Student: The target is a tetracycline repressor-like C-terminal domain-containing protein from Nitrospirota.

Target sequence: MLEFGLSDPLRRGCMMTNTVMELAPHEKDIALKVSGRLQMAEEGFFQLLTRAKQEGELAKNKDPRALARVLVTMMQGTIVMIKAGTPADAVRQTAEAALSILE

Starting nanobody sequence: QVQLVESGGGSVQAGGSLRLSCAASGNPDAVVEMGWFRQGPGKEREGVASIATVFGWTYYTDSVKGRFTISQDNAKNTIYLQMNSLKPEDTAMYFCAGAEDYGDILSYPEEVDYWGRGTQVTVSS

Computed backbone of the complex, before any changes:
Amino acid sequence: MLEFGLSDPLRRGCMMTNTVMELAPHEKDIALKVSGRLQMAEEGFFQLLTRAKQEGELAKNKDPRALARVLVTMMQGTIVMIKAGTPADAVRQTAEAALSILE
Amino acid sequence: QVQLVESGGGSVQAGGSLRLSCAASGNPDAVVEMGWFRQGPGKEREGVASIATVFGWTYYTDSVKGRFTISQDNAKNTIYLQMNSLKPEDTAMYFCAGAEDYGDILSYPEEVDYWGRGTQVTVSS
Repeated sequence: MLEFGLSDPLRRGCMMTNTVMELAPHEKDIALKVSGRLQMAEEGFFQLLTRAKQEGELAKNKDPRALARVLVTMMQGTIVMIKAGTPADAVRQTAEAALSILE
Repeated sequence: QVQLVESGGGSVQAGGSLRLSCAASGNPDAVVEMGWFRQGPGKEREGVASIATVFGWTYYTDSVKGRFTISQDNAKNTIYLQMNSLKPEDTAMYFCAGAEDYGDILSYPEEVDYWGRGTQVTVSS
């Protein structure tokens, strides 16, 4: 169900996680570019989740803006886990569990 | 340190199907976005499809939606491109691409960290 909403209409700029984690405090121009891409990804998820709610695919009590922010945060988190050496299966299990917030 | 190797190219009549494979080796767990690009004769390389490998989200360029399907087998560190209803304009060298960040490689090909050598697909009338 969520695959249909996420696979087509939302070709989005994704975040450059490594740059945000390591350089953003020191490099204003890079930080602004990365911040803009994070905001674009959030807005993409927000529009997707808003449509899913309107179509009954997301429960009426869910907050599309908050969920979009959580999704962006979790995407950044998977990069951190990978860089820390977390086994690939554990990273995928974490992502699967995180996506359950949309149910 | 990631190597990408494509396979499954070949010649087929219009309306036919082919399935491409791209196996990642070296340090494949670092690759969080993979996809397919193509370059036809005398044309610039263009994106086809991508997948966010951790989350399973898929993206397609408009020209292949409904005809092509990208998928993955995480146990084999391999992605696939199932190509149905092939047209002569799909004739191209198909390249596997990989990235270590979620950079939306279809919109921003400069975010690709690894390219495969390519596999030829030829669709005849």

Tutor: All structures and binding effects here are computed estimates, with no experimental test behind them.

Student: Numbering sequentially along each chain, what does Y102N in the nanobody's CDR3 do?

Tutor: This mutant is predicted to bind much more weakly. Y102 lies against target C14, M75 and I79, hydrogen bonds to T78, and makes a backbone hydrogen bond with M15. With asparagine, no reliable complex emerges, probably because the small amide cannot replace the ring's broad surface.

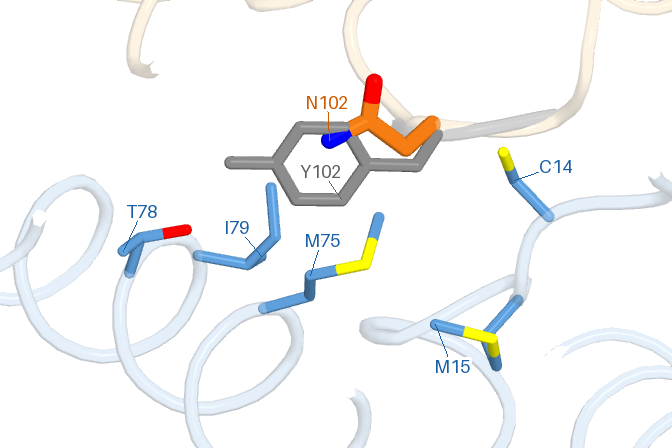
Y102N overlaid on the earlier pose near target C14, M15, M75, T78 and I79, with the old side chain gray, the new one orange and target residues blue. Here and below, any dashes link polar atoms that lie close in one sampled model; the text follows the consensus of the predictions, so the two can differ.

Student: What about W57F in CDR2?

Tutor: It is expected to help, and it becomes the baseline. Tryptophan contacts target F45 and M75, while phenylalanine keeps both and adds L99. The smaller ring may settle more easily among these hydrophobic side chains.

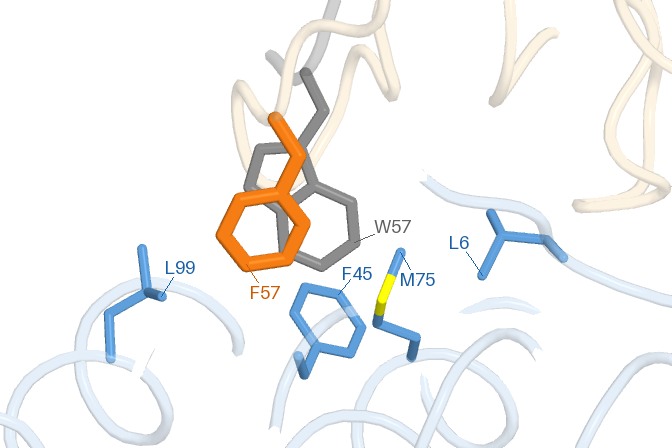
W57F with target L6, F45, M75 and L99.

Student: And D29W in CDR1?

Tutor: Much weaker binding is predicted. D29 rests against target A88, but tryptophan only grazes I82. The binder shifts, and its CDR2 trades contacts with V91 and M75 for F45 and L48. The bulky ring seems to unsettle the fit while gaining little itself.

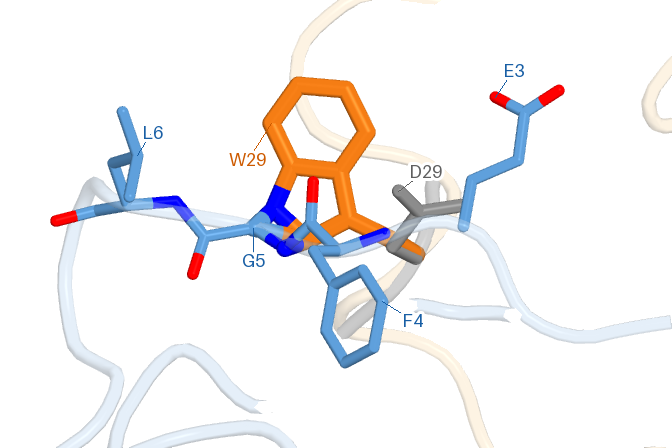
D29W near target E3, F4, G5 and L6, with the old binder overlaid on the new pose.

Student: How does Y108N in CDR3 fare?

Tutor: It is expected to hurt badly. Y108 leans on target R37, and the asparagine mutant has no dependable placement. An aromatic face suits arginine's long chain and flat charged end, and a short amide presumably offers too little surface.

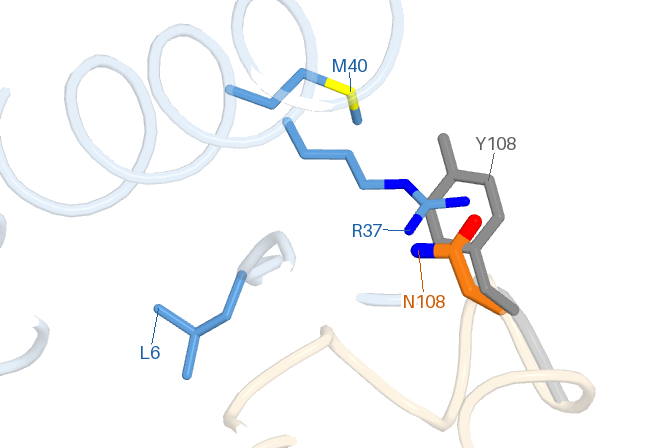
Y108N overlaid on the earlier pose near target L6, R37 and M40.

Student: What happens with D101I, also in CDR3?

Tutor: The mutant is predicted to bind far more weakly. In this baseline D101 only brushes target I79, yet isoleucine leaves the binding position uncertain. That faint contact doesn't explain the loss, though aspartate's charge or its effect on loop shape might.

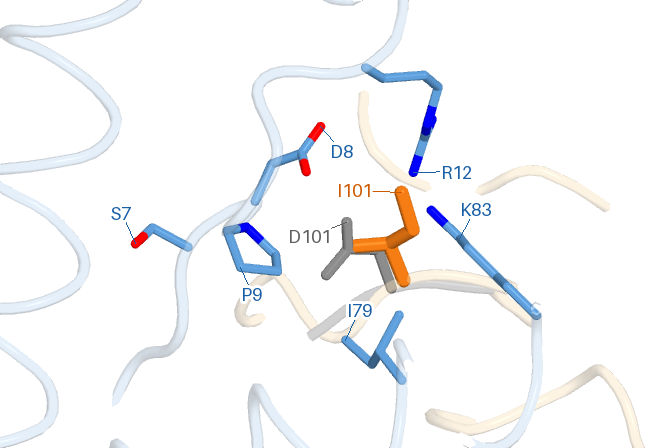
D101I overlaid on the earlier pose near target S7, D8, P9, R12, I79 and K83.

Student: Suppose we take F57R.

Tutor: That is expected to hurt a great deal. F57 sits among target F45, M75 and L99, and arginine yields no convincing complex. Burying a charge there without a partner is probably costly.

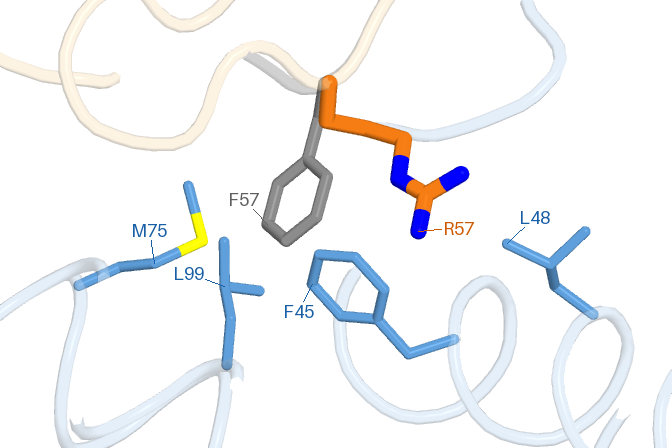
F57R overlaid on the earlier pose near target F45, L48, M75 and L99.

Student: What about D29N and A30I in CDR1, together with V54L in CDR2?

Tutor: This mutant is predicted to bind more tightly, so all three edits enter the baseline. N29 keeps the contact with target A88, I30 presses against I82 where alanine hardly reaches, and L54 meets T78 instead of V91. As the binder shifts, its F55 leaves T78 and gains F45, L71 and A98, while F57 loses M75 and Y102 loses I79. Fuller hydrophobic packing may be the benefit, but this mutant cannot apportion the credit.

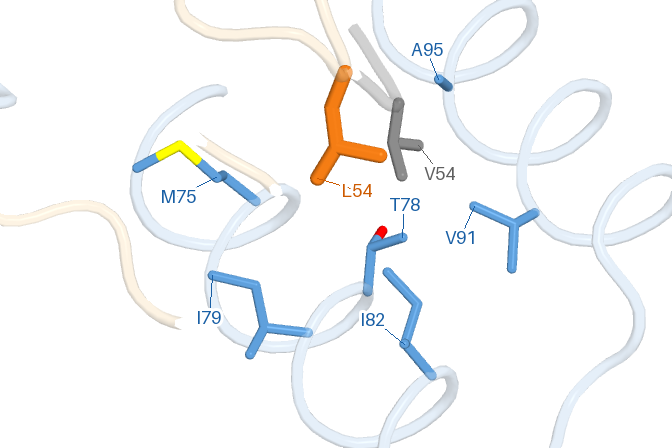
V54L with target M75, T78, I79, I82, V91 and A95.

Student: And F57V?

Tutor: Binding is predicted to be much weaker. F57 now spans target F45, L48, L71 and L99, of which valine retains only F45. The binder moves, its L54 picking up I82 and its Y108 losing M40. Valine is hydrophobic but apparently too short for this patch.

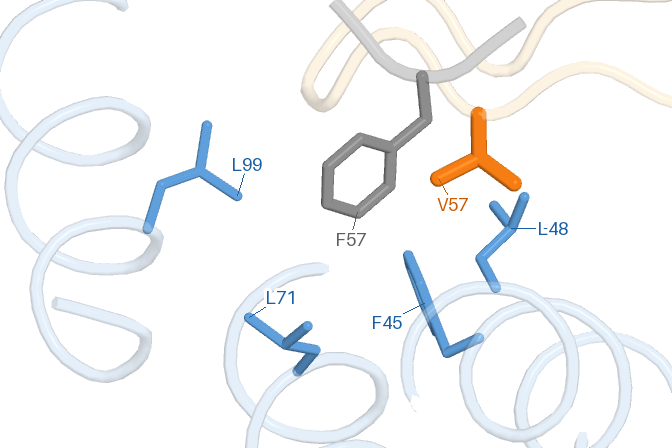
F57V with target F45, L48, L71 and L99.

Student: What if N29D, L54V and F57W restore those starting residues?

Tutor: The combination is expected to hurt. D29 only skims target I82 and A88, V54 adds V91 alongside T78, and W57 exchanges L48 and L71 for M75. In the shifted complex, binder Y102 hydrogen bonds to T78, but F55 loses F45 and L71, and V32 loses I79. Keeping I30 alone seems insufficient to preserve the baseline's fit.

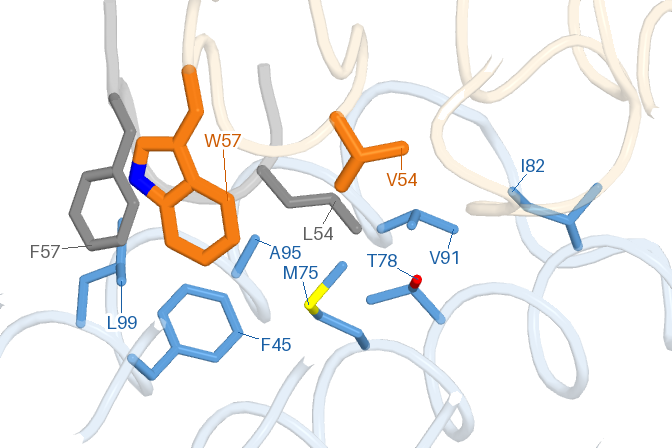
F57W and L54V with target F45, M75, T78, I82, V91, A95 and L99.

Student: How about N29T, L54S and F55Y?

Tutor: Together they are predicted to bind far more weakly, with no trustworthy arrangement. In the baseline, N29 meets target A88, L54 meets T78, and F55 nestles among F45, L71, M75, A95, A98 and L99. New hydroxyls at 54 and 55 may suit this largely nonpolar surface poorly, though no single edit can be blamed.

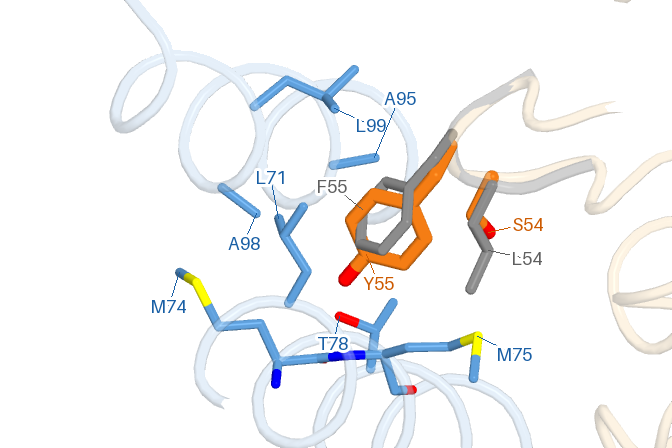
F55Y and L54S overlaid on the earlier pose near target L71, M74, M75, T78, A95, A98 and L99.

Student: What does Y102L do?

Tutor: It is expected to hurt severely. Leucine touches target A41 and M75, just as tyrosine does in this baseline, and binder L54 even gains I82. The contacts don't account for the result. Since asparagine also fares poorly here, tyrosine's size or flat shape may matter.

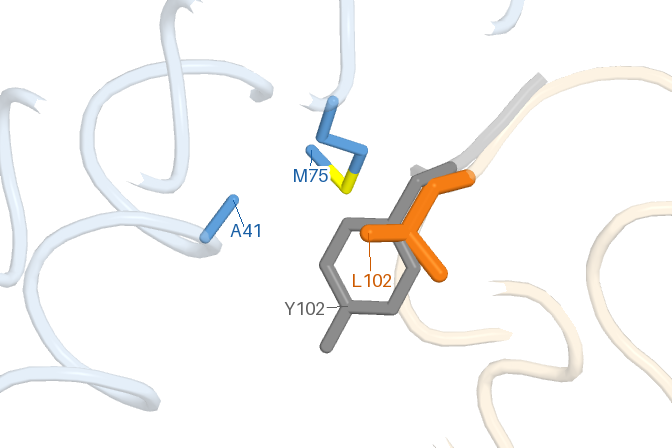
Y102L with target A41 and M75.

Student: And N29D by itself?

Tutor: Weaker binding is predicted. N29 sits against target A88, whereas aspartate makes only glancing contact with it and I82, and the binder shifts. The two side chains are similar in size, so the neutral one probably suits these nonpolar neighbors better. This suggests D29N contributes to the earlier three-edit gain.

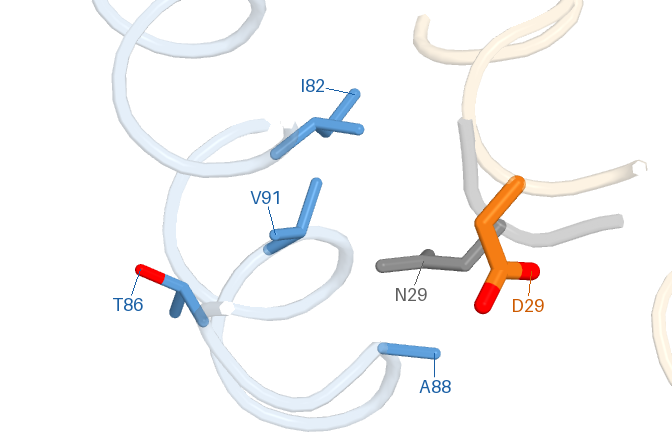
N29D with target I82, T86, A88 and V91.

Student: What is the effect of F55A?

Tutor: This mutant is predicted to bind much more weakly. The ring fills the space among target F45, L71, M75, A95, A98 and L99, and with alanine no credible complex forms. F55 looks like an anchor that a methyl group cannot replace.

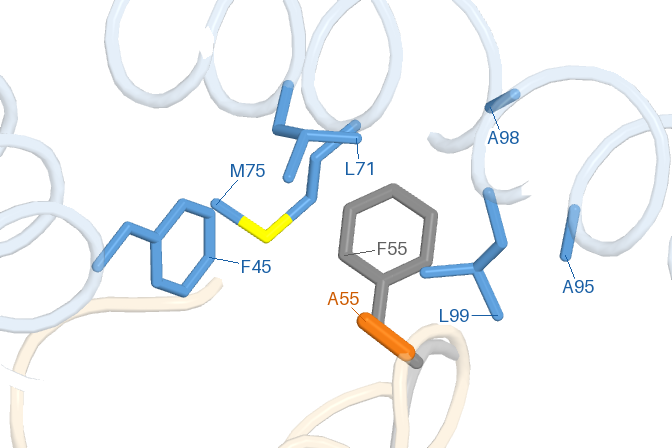
F55A overlaid on the earlier pose near target F45, L71, M75, A95, A98 and L99.

Student: How does Y59F in CDR2 fare?

Tutor: It is expected to help and is carried into the baseline. Y59 lies over target G44 and L48, and phenylalanine keeps these while adding F45. Shedding the hydroxyl may let the ring sit closer to the hydrophobic patch.

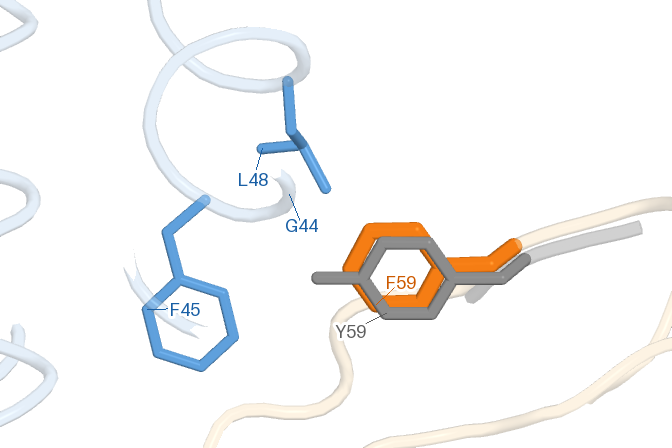
Y59F with target G44, F45 and L48.

Student: What about D104G in CDR3?

Tutor: The edit is expected to hurt. D104 only grazes target M40, and glycine has no lasting contact. Yet the binder shifts, so its L54 gains V91 and R92 while F55 swaps F45, L71 and A98 for T78. Glycine may loosen the loop and disturb the anchor indirectly.

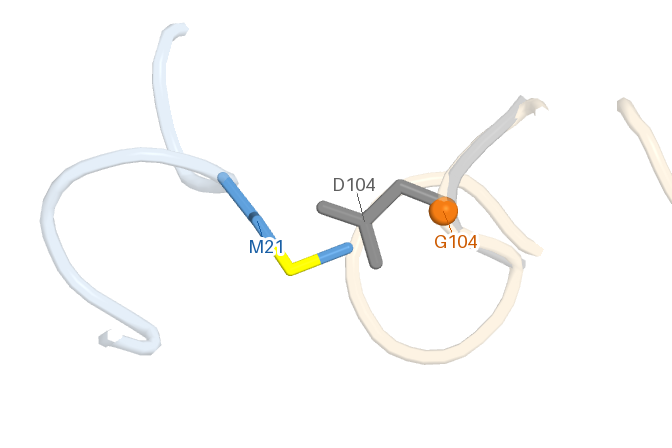
D104G near target M21, with the old binder overlaid on the new pose.

Student: And D101W?

Tutor: Far weaker binding is predicted. In this baseline D101 forms a salt bridge with target K83. Tryptophan lies against Q76 and I79 instead, while binder E100 takes over the bridge and L54 gains I82. Those replacements apparently don't compensate. With the isoleucine result, this suggests a preference for a small acidic residue, perhaps for reasons beyond the bridge.

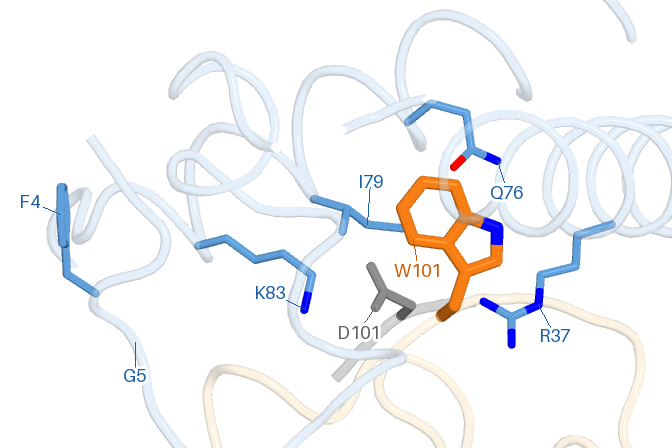
D101W with target F4, G5, R37, Q76, I79 and K83.

Student: What happens with I30L, F55V and D104F?

Tutor: The mutant is predicted to bind much more weakly. L30 loosens the contact with target I82, V55 reaches only M74 and M75, and F104 moves from aspartate's light touch on M40 to M21 and A41. The binder shifts, and both F57 and F59 lose L48. Shrinking the anchor is a plausible cause, given F55A, but the edits aren't separated.

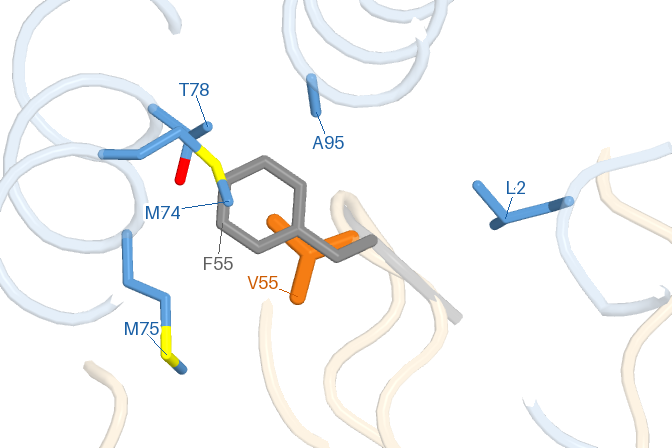
F55V near target L2, M74, M75, T78 and A95, with the old binder overlaid on the new pose.

Student: How about V32W in CDR1 and A52L in CDR2, along with D104F?

Tutor: They are expected to hurt substantially. W32 contacts target I79 as valine does, L52 gives up alanine's contact with F45 and merely brushes M75, and F104 meets A41. In the shifted complex, binder F55 loses F45, L71 and A98. The combined bulk may keep the anchor from seating.

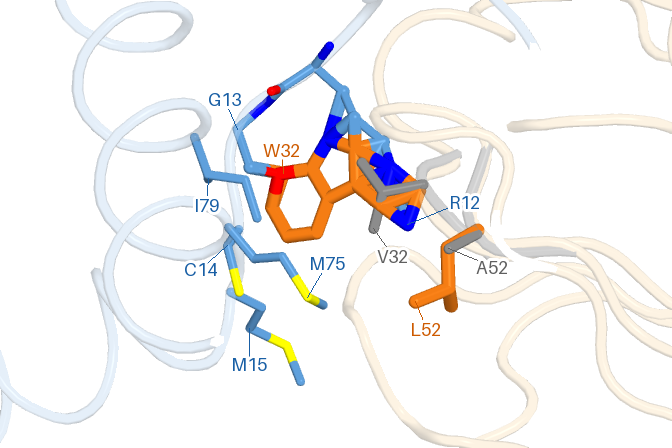
V32W and A52L near target R12, G13, C14, M15, M75 and I79, with the old binder overlaid on the new pose.

Student: And D101Y, Y102N and G103Y, all in CDR3?

Tutor: Binding is predicted to be far weaker. Y101 lies against target I79 and K83 without the salt bridge, and N102 keeps none of tyrosine's contacts with A41, F45 and M75. Where glycine only skims R37, Y103 reaches A41 and M75 and hydrogen bonds to Q76. The binder shifts, its L54 losing T78 and its F55 losing F45 and A98. Moving the ring along the loop apparently doesn't make up for the other changes.

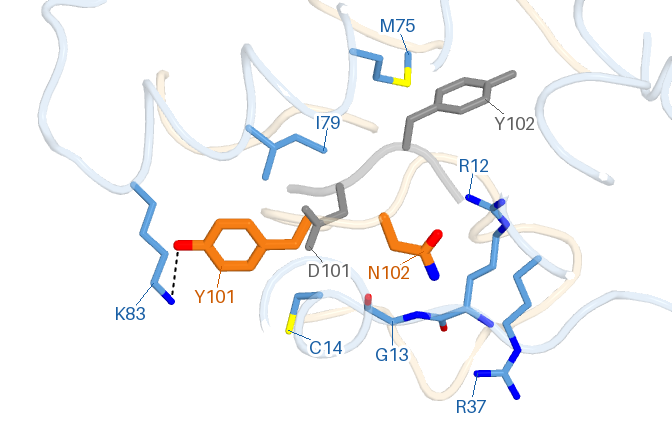
Y102N and D101Y with target R12, G13, C14, R37, M75, I79 and K83.

Student: Which design comes out best overall?

Tutor: The baseline carrying D29N, A30I, V54L, W57F and Y59F. It is predicted to bind much more tightly than the start, with a confidently modeled interface.

Final sequence: QVQLVESGGGSVQAGGSLRLSCAASGNPNIVVEMGWFRQGPGKEREGVASIATLFGFTFYTDSVKGRFTISQDNAKNTIYLQMNSLKPEDTAMYFCAGAEDYGDILSYPEEVDYWGRGTQVTVSS

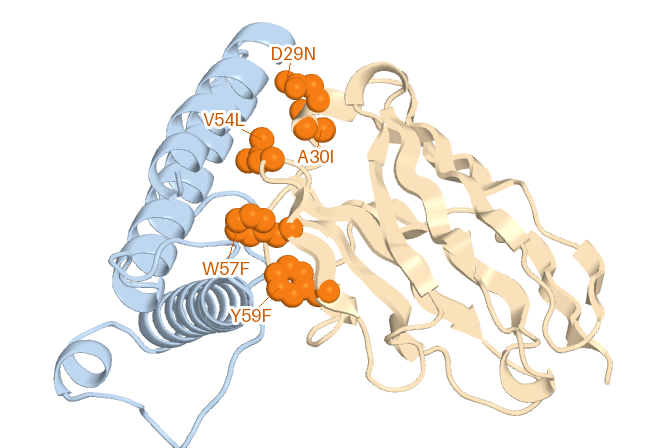
The whole final complex, with the target pale blue, the binder pale orange and side chains that differ from the start as orange spheres.

Student: So what does this target want from a binder?

Tutor: The predictions favor nonpolar aromatic rings against its hydrophobic helical surface. Binder F55, F57 and F59 gather around target F45 and together cover G44, L48, L71, M75, A95, A98 and L99. Phenylalanine beats tryptophan at 57 and tyrosine at 59.

Beside that core, they favor neutral N29 against target A88. Binder I30, V32, A52 and L54 supply aliphatic contacts with I82, I79, F45 and T78 respectively, though none is tested alone. In CDR3, they favor tyrosine at 102 against A41, F45 and M75, tyrosine at 108 against M40, and aspartate at 101 and 104. D101 pairs with target K83, and the unedited E111 with R37.

They argue against shrinking the rings at 55, 57, 102 or 108, putting a charge at 57 or aspartate at 29, adding great bulk at 29 or 101, and using glycine at 104. New contacts elsewhere are not expected to help when they come at the cost of unseating F55.